# Substitutions in an antibody Fv against Pseudomonas single-stranded DNA-binding protein

Target, single-stranded DNA-binding protein from Pseudomonas: MELKVEVEGIKKSGVSKSNTPYFILACYVVLPGVKHPQACDLFSDKALNPGTYDVPAAFSIKENRPHFELKLSEAKGSKIGQAA

Starting Fv, numbered sequentially along each chain: VH: EVQLVESGPALVKPTQTLTLTCSFSGFSLSDEGVIISWIRQPPGKALEWLALIIDNEDDSYITYSSSLKTRLTISKDTSKSQVVLTMTNMDPVDTATYYCARGDLDSASDGFALDLWGRGTLVTVSS VL: QPVLTQPPSASGTPGQRVTISCSGSSSNFGDYSVSWYQQVPGTAPKLLIYGNSKRESGVPDRFSGSKSATSASLAISGLQSEDEADYYCAADYGSGVLYTVFGGGTKLTVL

The predicted pose of the binder on its target:
């Protein structure tokens, strides 16, 4: 399944132990059944320009509870989006 | 010289809130790629990841175990080189050794393995 | 979040090679980075392998790790009595919402 993620910008960027860039993005996520987009910070290996993205989400169950795993490396822009 | 030390109460009564402090030296939470995680281990049982925190300049990047999310709060005090975990509504099943550990972010695909562990602190929850 | 399944126990004799498996319950196990920890009873865990197959500094080269799309393995060659310990795999999810899950652990006995 896919979730809509609205990227506002980059809150932090840095360089990992393996000398690869990482980013913490200020986002809003549109959750199924929730009236308003929910603010959250998301970890990314790409600098995503501000905009709306469709992000693949993997579904799993642990202790009879659903969990969603966002695949930001596979994010696709709805209008203007680019992978870094 | 680089180390983490867990501190907190050894005994907690059911329904009370547990507060644990991870004090570290020889590195800073603001160093590139540093993650502080909390892990617990009930006696004779497996390790269970609880939460992590990354310094995010004016605030923090924080994630929690989904099964315990409503009971956990993690925060930092950079000036004291400390990370604090609170866990509400303690129950005898929460009896465990609690560890803090440092993770080094490798790459998004290579993870953030825990390369430095505290010695742990045993917390017993008993009426 | 995946469930990581390890055999509860494993055994070998000195000098032999032992393999400990770690399998994920979800189809996306390939998206995780696997690490391995050794825990001698009464002590904190110690990192052995990170990034699926990279050996932590100070860990003997007789320890090795590998990973496929559905499972990961820790191999210990030239088994020694001091290798008797509990071994945990862990899987890190490194995108969006970061988290770690641990396997159930494997008790290794050196006969």
């Amino acid at each position: 399944m896919e979730l809509k993620v609205e990227v506002e910008g980059i809150k932090k960027s840095g360089v990992s132990k393996s000398n690869t860039p990482y980013f913490i993005l200020a986002c809003y996520v549109v959750l199924p059944g929730v009236k308003h987009p929910q603010a959250c910070d998301l970890f990314s290996d790409k600098a995503l320009n501000p905009g709306t993205y469709d992000v693949p989400a993997a579904f799993s169950i642990k202790e009879n509870r659903p969990h969603f795993e966002l695949k930001l490396s596979e994010a696709k822009g709805s209008k203007i989006g680019q992978a870094a | 010289e680089v180390q983490l030390v867990e501190s907190g109460p050894a005994l907690v009564k059911p329904t009370q809130t547990l507060t644990l402090t991870c004090s570290f030296s020889g590195f800073s939470l603001s160093d590139e790629g540093v993650i502080i995680s909390w892990i617990r281990q009930p006696p004779g049982k497996a390790l269970e990841w609880l939460a992590l925190i990354i310094d995010n300049e004016d605030d923090s990047y924080i994630t929690y175990s989904s099964s315990l999310k409503t009971r956990l709060t993690i925060s930092k005090d950079t000036s004291k080189s400390q990370v604090v975990l609170t866990m509400t509504n303690m129950d005898p099943v929460d009896t465990a050794t609690y560890y803090c550990a440092r993770g080094d972010l490798d790459s998004a695909s290579d993870g953030f393995a825990l390369d430095l562990w505290g010695r742990g602190t045993l917390v017993t929850v008993s009426s | 979040q995946p469930v990581l399944t390890q055999p509860p126990s494993a055994s070998g004799t000195p000098g032999q090679r032992v393999t400990i498996s770690c399998s994920g319950s979800s189809s996306n196990f390939g998206d995780y980075s696997v690490s391995w920890y050794q825990q001698v009873p009464g002590t904190a865990p110690k990192l052995l392998i990170y990034g699926n197959s990279k050996r932590e500094s100070g860990v003997p080269d007789r320890f090795s790790g590998s990973k496929s799309a559905t499972s990961a393995s820790l191999a210990i060659s030239g088994l020694q009595s001091e290798d008797e310990a509990d071994y945990y795999c862990a899987a890190d999810y490194g995108s969006g919402v970061l988290y770690t899950v641990f396997g159930g652990g494997t008790k290794l006995t050196v006969l």

All structures and binding outcomes here are computed predictions, with no affinity measurements behind them.

## Heavy Asp59 to Phe, light Gly94 to Ala

Phenylalanine in place of heavy Asp59, with alanine in place of light Gly94, was predicted to diminish binding sharply. Asp59 had formed a salt bridge with target Lys11, which phenylalanine cannot make, and Gly94 had grazed target Phe43. The variant could not be placed reliably, and the starting design remained the template.

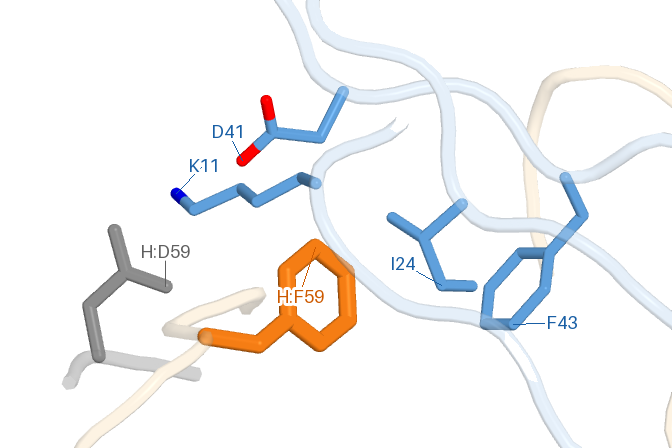
Phenylalanine in place of heavy Asp59, with the old side chain gray, the new one orange and target Lys11, Ile24, Asp41 and Phe43 blue. These views use one predicted model apiece and draw its polar contacts as dashes; the discussion ignores those that don't recur across predictions.

## Heavy Asn56 to Glu, light Tyr32 to Lys

With glutamate in place of heavy Asn56 and lysine in place of light Tyr32, the Fv was predicted to bind more weakly. Asn56 had rested against target Lys12. Glu56 instead paired with target Lys11, but approached the like-charged Asp41. Lys32 lost the tyrosine's hydrogen bond to target Glu69 and hardly reached it, despite their opposite charges.

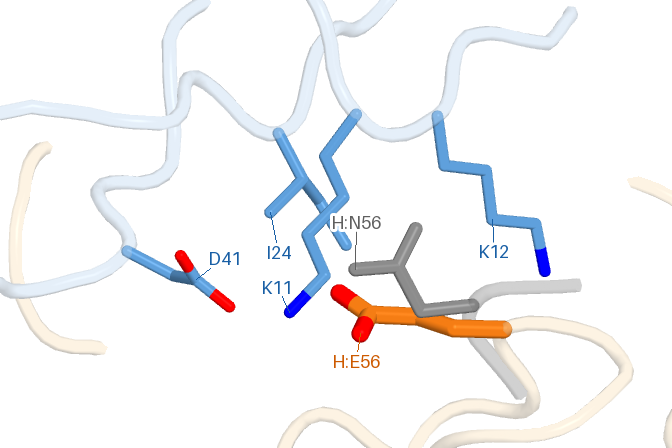
Glutamate in place of heavy Asn56, with target Lys11, Lys12, Ile24 and Asp41.

## Heavy Ala108 to Asp

Aspartate in place of heavy Ala108 was predicted to be severely damaging. The alanine, in CDR-H3, had lain against target Asp45. No dependable binding mode emerged, plausibly because two carboxylates would repel each other there.

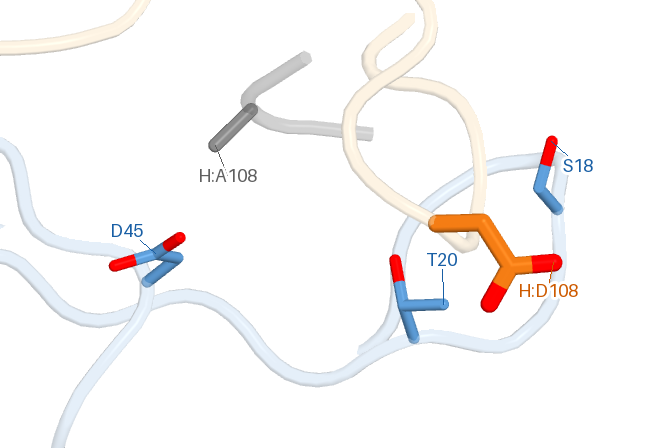
Aspartate in place of heavy Ala108, overlaid on the template's pose, with target Ser18, Thr20 and Asp45.

## Heavy Gly33 to Glu, light Tyr93 to Asp

Glutamate in place of heavy Gly33, plus aspartate in place of light Tyr93, was predicted to weaken binding greatly. Gly33 had skimmed target Tyr22, while Tyr93 had packed against target Glu69 and Leu70 and hydrogen-bonded to the Leu70 backbone. The variant's position was uncertain, and either crowding at heavy 33 or losing the ring could have contributed.

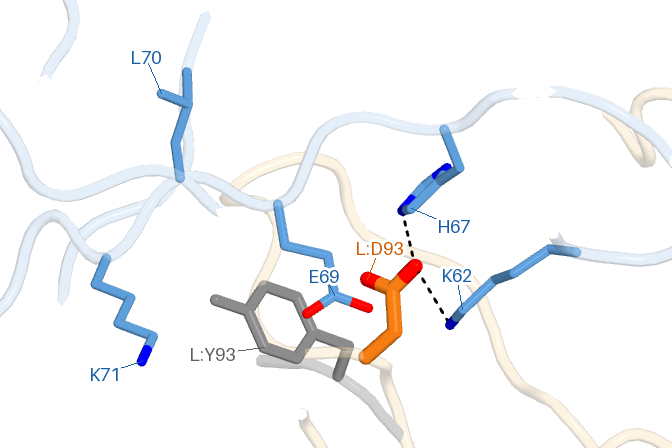
Aspartate in place of light Tyr93, with target Lys62, His67, Glu69, Leu70 and Lys71.

## Light Tyr93 to Phe, light Gly96 to His

A variant with phenylalanine in place of light Tyr93 and histidine in place of light Gly96 was predicted to bind far more weakly. Its complex was too uncertain to interpret. Phenylalanine lacks the hydroxyl that probably bonded to target Leu70, and histidine may have disturbed the backbone-to-backbone hydrogen bond between Gly96 and target Phe43.

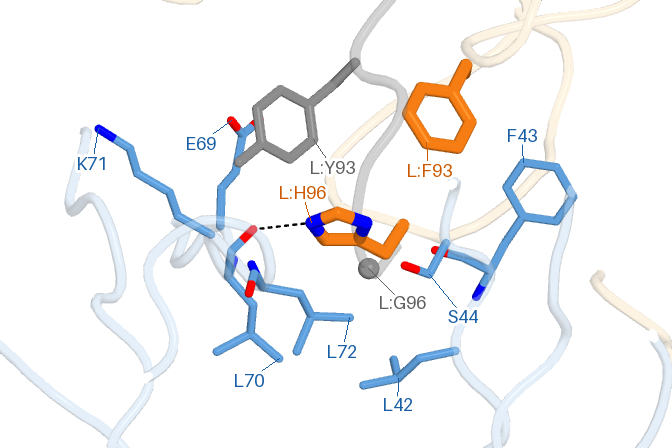
Phenylalanine in place of light Tyr93 and histidine in place of light Gly96, with target Leu42, Phe43, Glu69 and Leu70.

## Light Tyr32 to Glu

Glutamate in place of light Tyr32 was predicted to diminish binding steeply. The CDR-L1 tyrosine had hydrogen-bonded to target Glu69, and the variant found no convincing fit. Since lysine had also lost this bond, the tyrosine's shape and hydroxyl probably mattered, with glutamate adding repulsion.

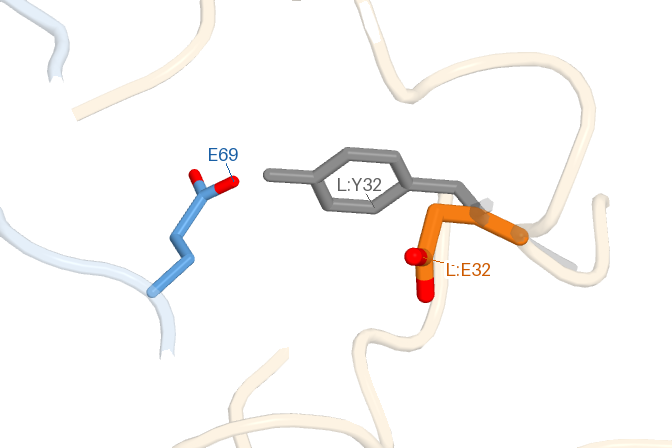
Glutamate in place of light Tyr32, overlaid on the template's pose, with target Glu69.

## Heavy Asn56 to Asp, heavy Ala108 to Asp

Aspartate in place of both heavy Asn56 and heavy Ala108 was predicted to be highly damaging. The original residues had touched target Lys12 and Asp45, respectively, and the new contacts could not be assigned. Asp108 alone had caused a large predicted loss, so this variant said little about Asp56.

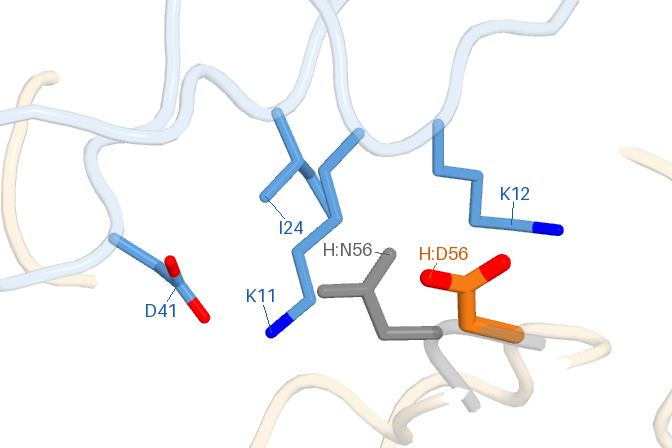
Aspartate in place of heavy Asn56, with target Lys11, Lys12, Ile24 and Asp41.

## Heavy Glu57 to Asp, light Tyr93 to Glu

Aspartate in place of heavy Glu57, alongside glutamate in place of light Tyr93, was predicted to diminish binding. Glu57 had made no lasting target contact, whereas Tyr93 had covered target Glu69 and Leu70. Trading that ring for an acid seemed the likelier cause, although the substitutions were not separated and the modelled complex was unreliable.

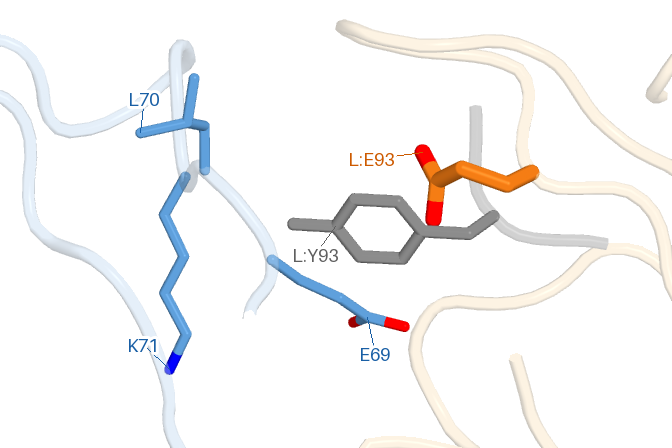
Glutamate in place of light Tyr93, with target Glu69, Leu70 and Lys71.

## Heavy Ser107 to Thr, heavy Ala113 to Trp

Threonine in place of heavy Ser107, with tryptophan in place of heavy Ala113, was predicted to boost binding, and this variant became the template. Ser107 had only brushed target Ser16 and Thr20. Thr107 hydrogen-bonded to target Thr20 and the Pro21 backbone and packed against Tyr22, Phe43 and Asp45, suggesting that its added methyl improved the fit. Trp113 grazed target Ser18, where alanine had made no stable contact.

Nearby, heavy Ile54 gained contact with target Phe43, while heavy Asp106 lost hydrogen bonds to target Ser16 and Ser18, and heavy Ala108 lost its contact with target Asp45. Neither substitution was tested alone.

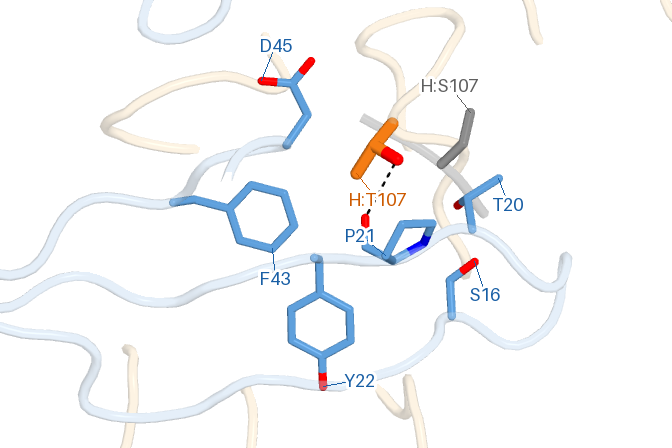
Threonine in place of heavy Ser107, with target Ser16, Thr20, Pro21, Tyr22, Phe43 and Asp45.

## Light Tyr93 to Trp, light Val97 to Gly

With tryptophan in place of light Tyr93 and glycine in place of light Val97, binding was predicted to diminish drastically. Tyr93 had bonded to the backbone of target Glu69 and Leu70, and Val97 had lightly touched target Leu42. No credible complex resulted. Tryptophan may not have reproduced the tyrosine's bonds, or glycine may have loosened CDR-L3.

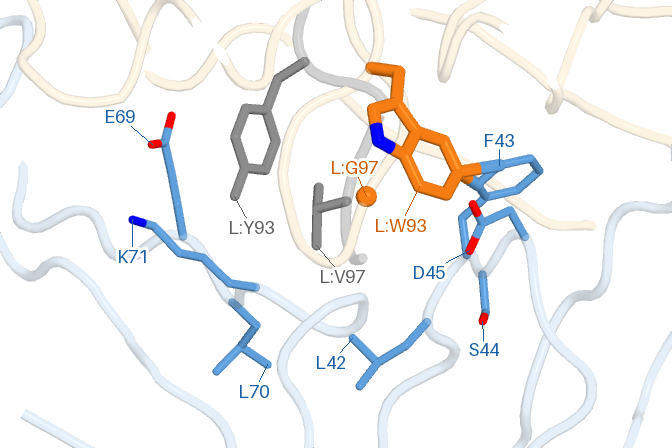
Tryptophan in place of light Tyr93 and glycine in place of light Val97, with target Leu42, Phe43, Glu69 and Leu70.

## Heavy Tyr61 to Glu

Glutamate in place of heavy Tyr61 was predicted to be very damaging. This CDR-H2 ring had spanned target Ile24, Asp41, Leu42 and Phe43, a largely hydrophobic patch. The variant could not be positioned with confidence, presumably because glutamate removed that cover and brought a negative charge toward Asp41.

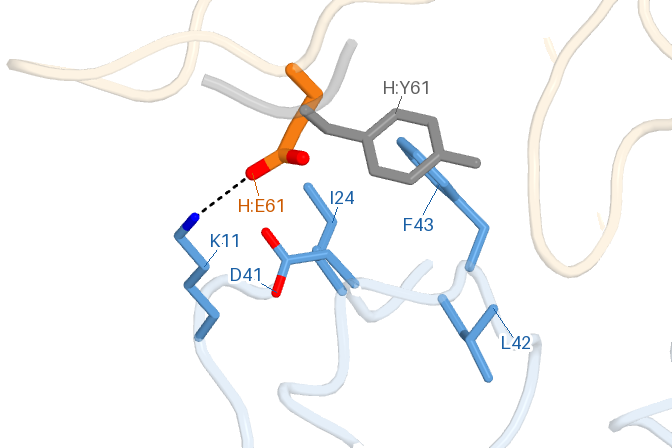
Glutamate in place of heavy Tyr61, with target Lys11, Ile24, Asp41, Leu42 and Phe43.

## Light Asp92 to Glu

Glutamate in place of light Asp92 was predicted to be advantageous, and it was carried into the template. Neither residue touched the target consistently, so the contacts did not explain the gain.

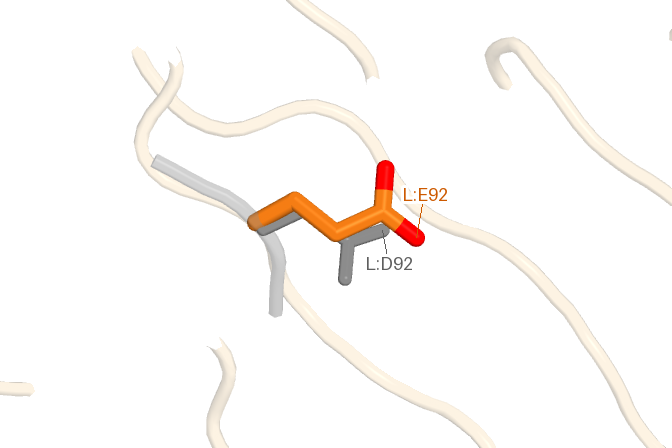
Glutamate in place of light Asp92, with no target residue close enough to be drawn.

## Heavy Leu105 to His

With histidine in place of heavy Leu105, the Fv was predicted to bind much more weakly. Histidine kept the backbone hydrogen bond to target Ser16 and the packing against Ser16, Tyr22 and Phe43, though light Tyr93 lost its bond to target Leu70. These contacts hardly explained so large a drop, but a polar imidazole may have suited the aromatic surface less well than leucine.

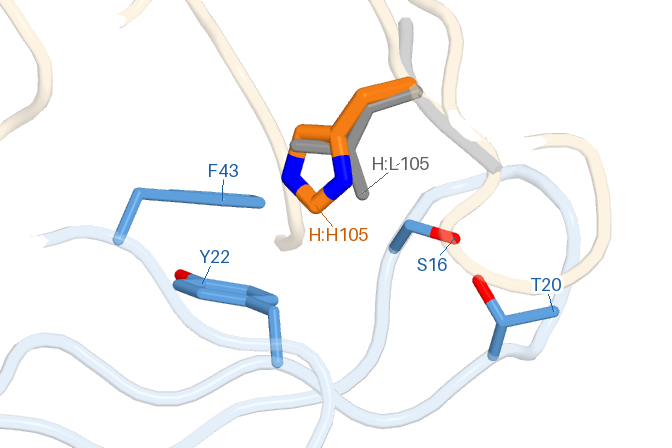
Histidine in place of heavy Leu105, with target Ser16, Thr20, Tyr22 and Phe43.

## Heavy Val34 to Arg, heavy Tyr61 to Ile

Arginine in place of heavy Val34, with isoleucine in place of heavy Tyr61, was predicted to diminish binding greatly. Arg34 lost the valine's faint contact with target Lys17. Ile61 still touched target Ile24, but met Lys11 and Lys12 instead of Asp41, Leu42 and Phe43, and heavy Ile54 also left Phe43. Hydrophobicity without the ring's reach may have been insufficient, although Arg34 could have contributed.

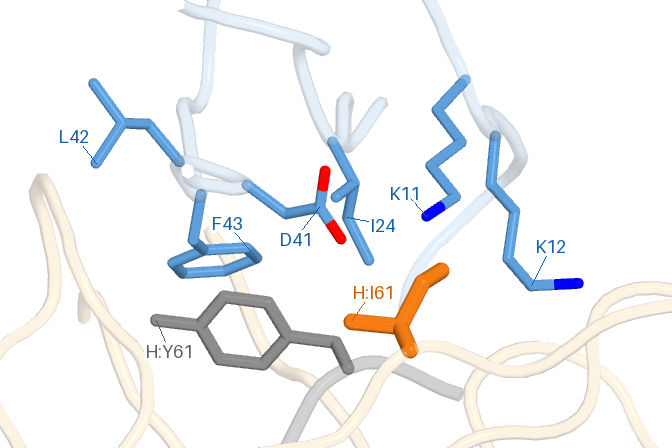
Isoleucine in place of heavy Tyr61, with target Lys11, Lys12, Ile24, Asp41, Leu42 and Phe43.

## Heavy Gly33 to Arg

Arginine in place of heavy Gly33 was predicted to be damaging. The template's glycine had made a backbone hydrogen bond to target Tyr22. Arginine instead lay against target Ser16 and the like-charged Lys17, while heavy Asp55 lost its backbone bond to target Lys12 and heavy Tyr61 left target Phe43. Taken with the earlier glutamate variant, this suggested little room for a long side chain of either charge.

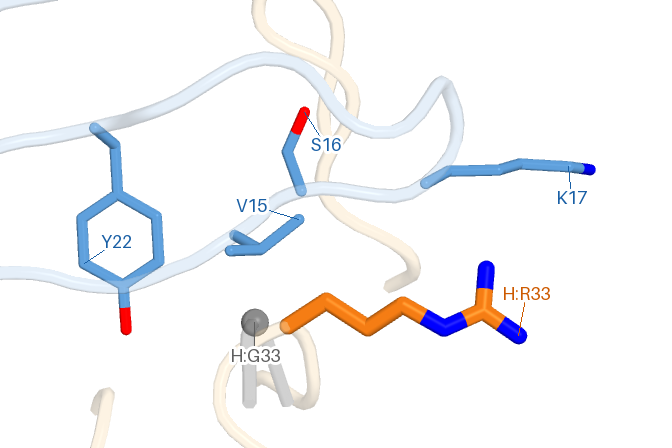
Arginine in place of heavy Gly33, with target Val15, Ser16, Lys17 and Tyr22.

## Light Ser95 to Val

A variant with valine in place of light Ser95 was predicted to bind more weakly. The serine had hydrogen-bonded to the backbone of target Leu70 and Leu72. Valine only brushed that region, and light Tyr93 lost its bond to the target Glu69 backbone. The exposed main chain apparently favored a small hydroxyl over a branched hydrocarbon.

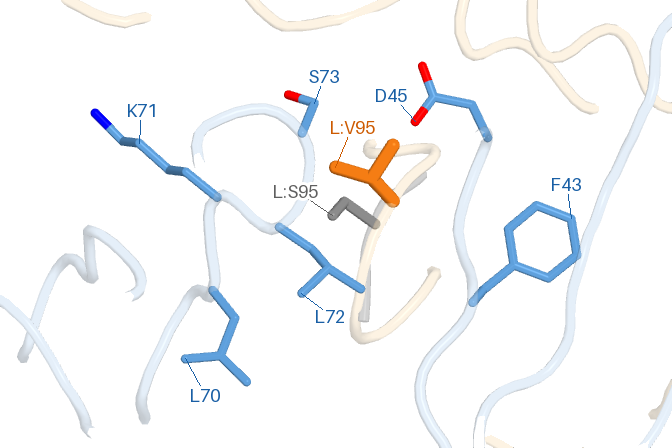
Valine in place of light Ser95, with target Phe43, Asp45, Leu70, Lys71, Leu72 and Ser73.

## Heavy Glu32 to Ser, light Tyr99 to Thr

With serine in place of heavy Glu32 and threonine in place of light Tyr99, the Fv was predicted to bind more tightly, and both were retained. In the template, Glu32 had only skimmed target Lys12, Tyr22 and residues 14 to 17, whereas Ser32 hydrogen-bonded to the Val15 backbone. Thr99 gave up the tyrosine's hydrogen bond and packing with target Glu69, and heavy Ser66 gained packing against target His67. The shorter serine may have fitted the strand better, but its contribution was not isolated.

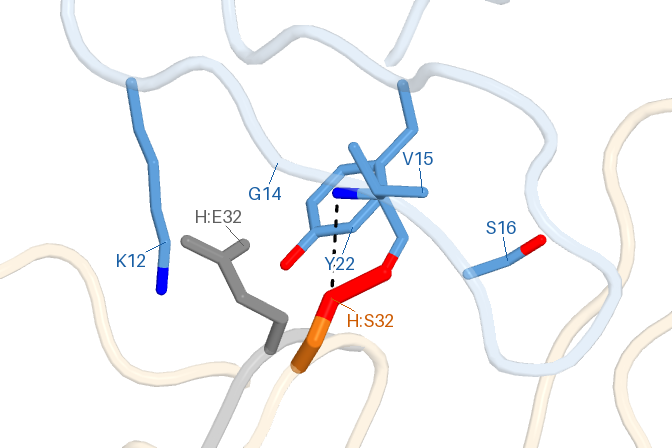
Serine in place of heavy Glu32, with target Lys12, Gly14, Val15, Ser16 and Tyr22.

## The resulting design and the target's preferences

The best design carried heavy Ser32, Thr107 and Trp113 with light Glu92 and Thr99. It had a confidently modelled interface and was predicted to bind far more tightly than the starting Fv.

Final sequence: VH: EVQLVESGPALVKPTQTLTLTCSFSGFSLSDSGVIISWIRQPPGKALEWLALIIDNEDDSYITYSSSLKTRLTISKDTSKSQVVLTMTNMDPVDTATYYCARGDLDTASDGFWLDLWGRGTLVTVSS VL: QPVLTQPPSASGTPGQRVTISCSGSSSNFGDYSVSWYQQVPGTAPKLLIYGNSKRESGVPDRFSGSKSATSASLAISGLQSEDEADYYCAAEYGSGVLTTVFGGGTKLTVL

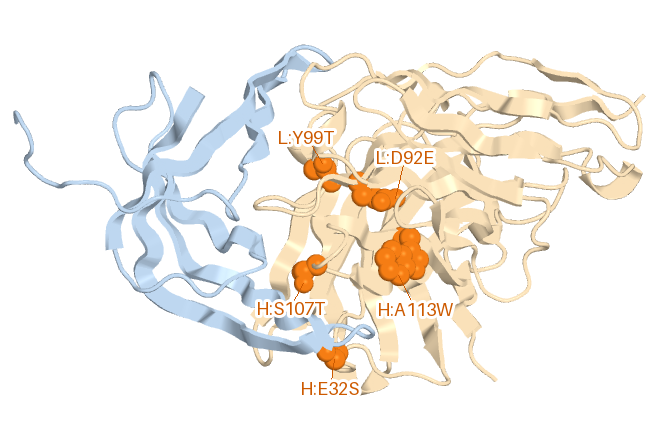
The whole final complex, with the target pale blue, the Fv pale orange and side chains that differ from the start as orange spheres.

The predictions favored close packing around target Phe43, with tyrosine at heavy 61 reaching across to Ile24 and leucine at heavy 105 against Tyr22. Along the target's exposed backbone they favored small residues: glycine at heavy 33, serine at light 95 and, with evidence only from paired substitutions, serine at heavy 32, threonine at heavy 107 and glycine at light 96.

Around target Glu69 and Leu70, the predictions favored tyrosines at light 32 and 93, although position 93 was never changed alone. The tyrosine at light 99 appeared dispensable. Heavy Asp55 and Asp59 and light Asp31 supplied salt bridges to target Lys12, Lys11 and Lys71, respectively.

The predictions disfavored new acids facing target Asp41, Asp45 or Glu69, arginine beside target Lys17, histidine at heavy 105, and bulk where a small residue met the target's main chain.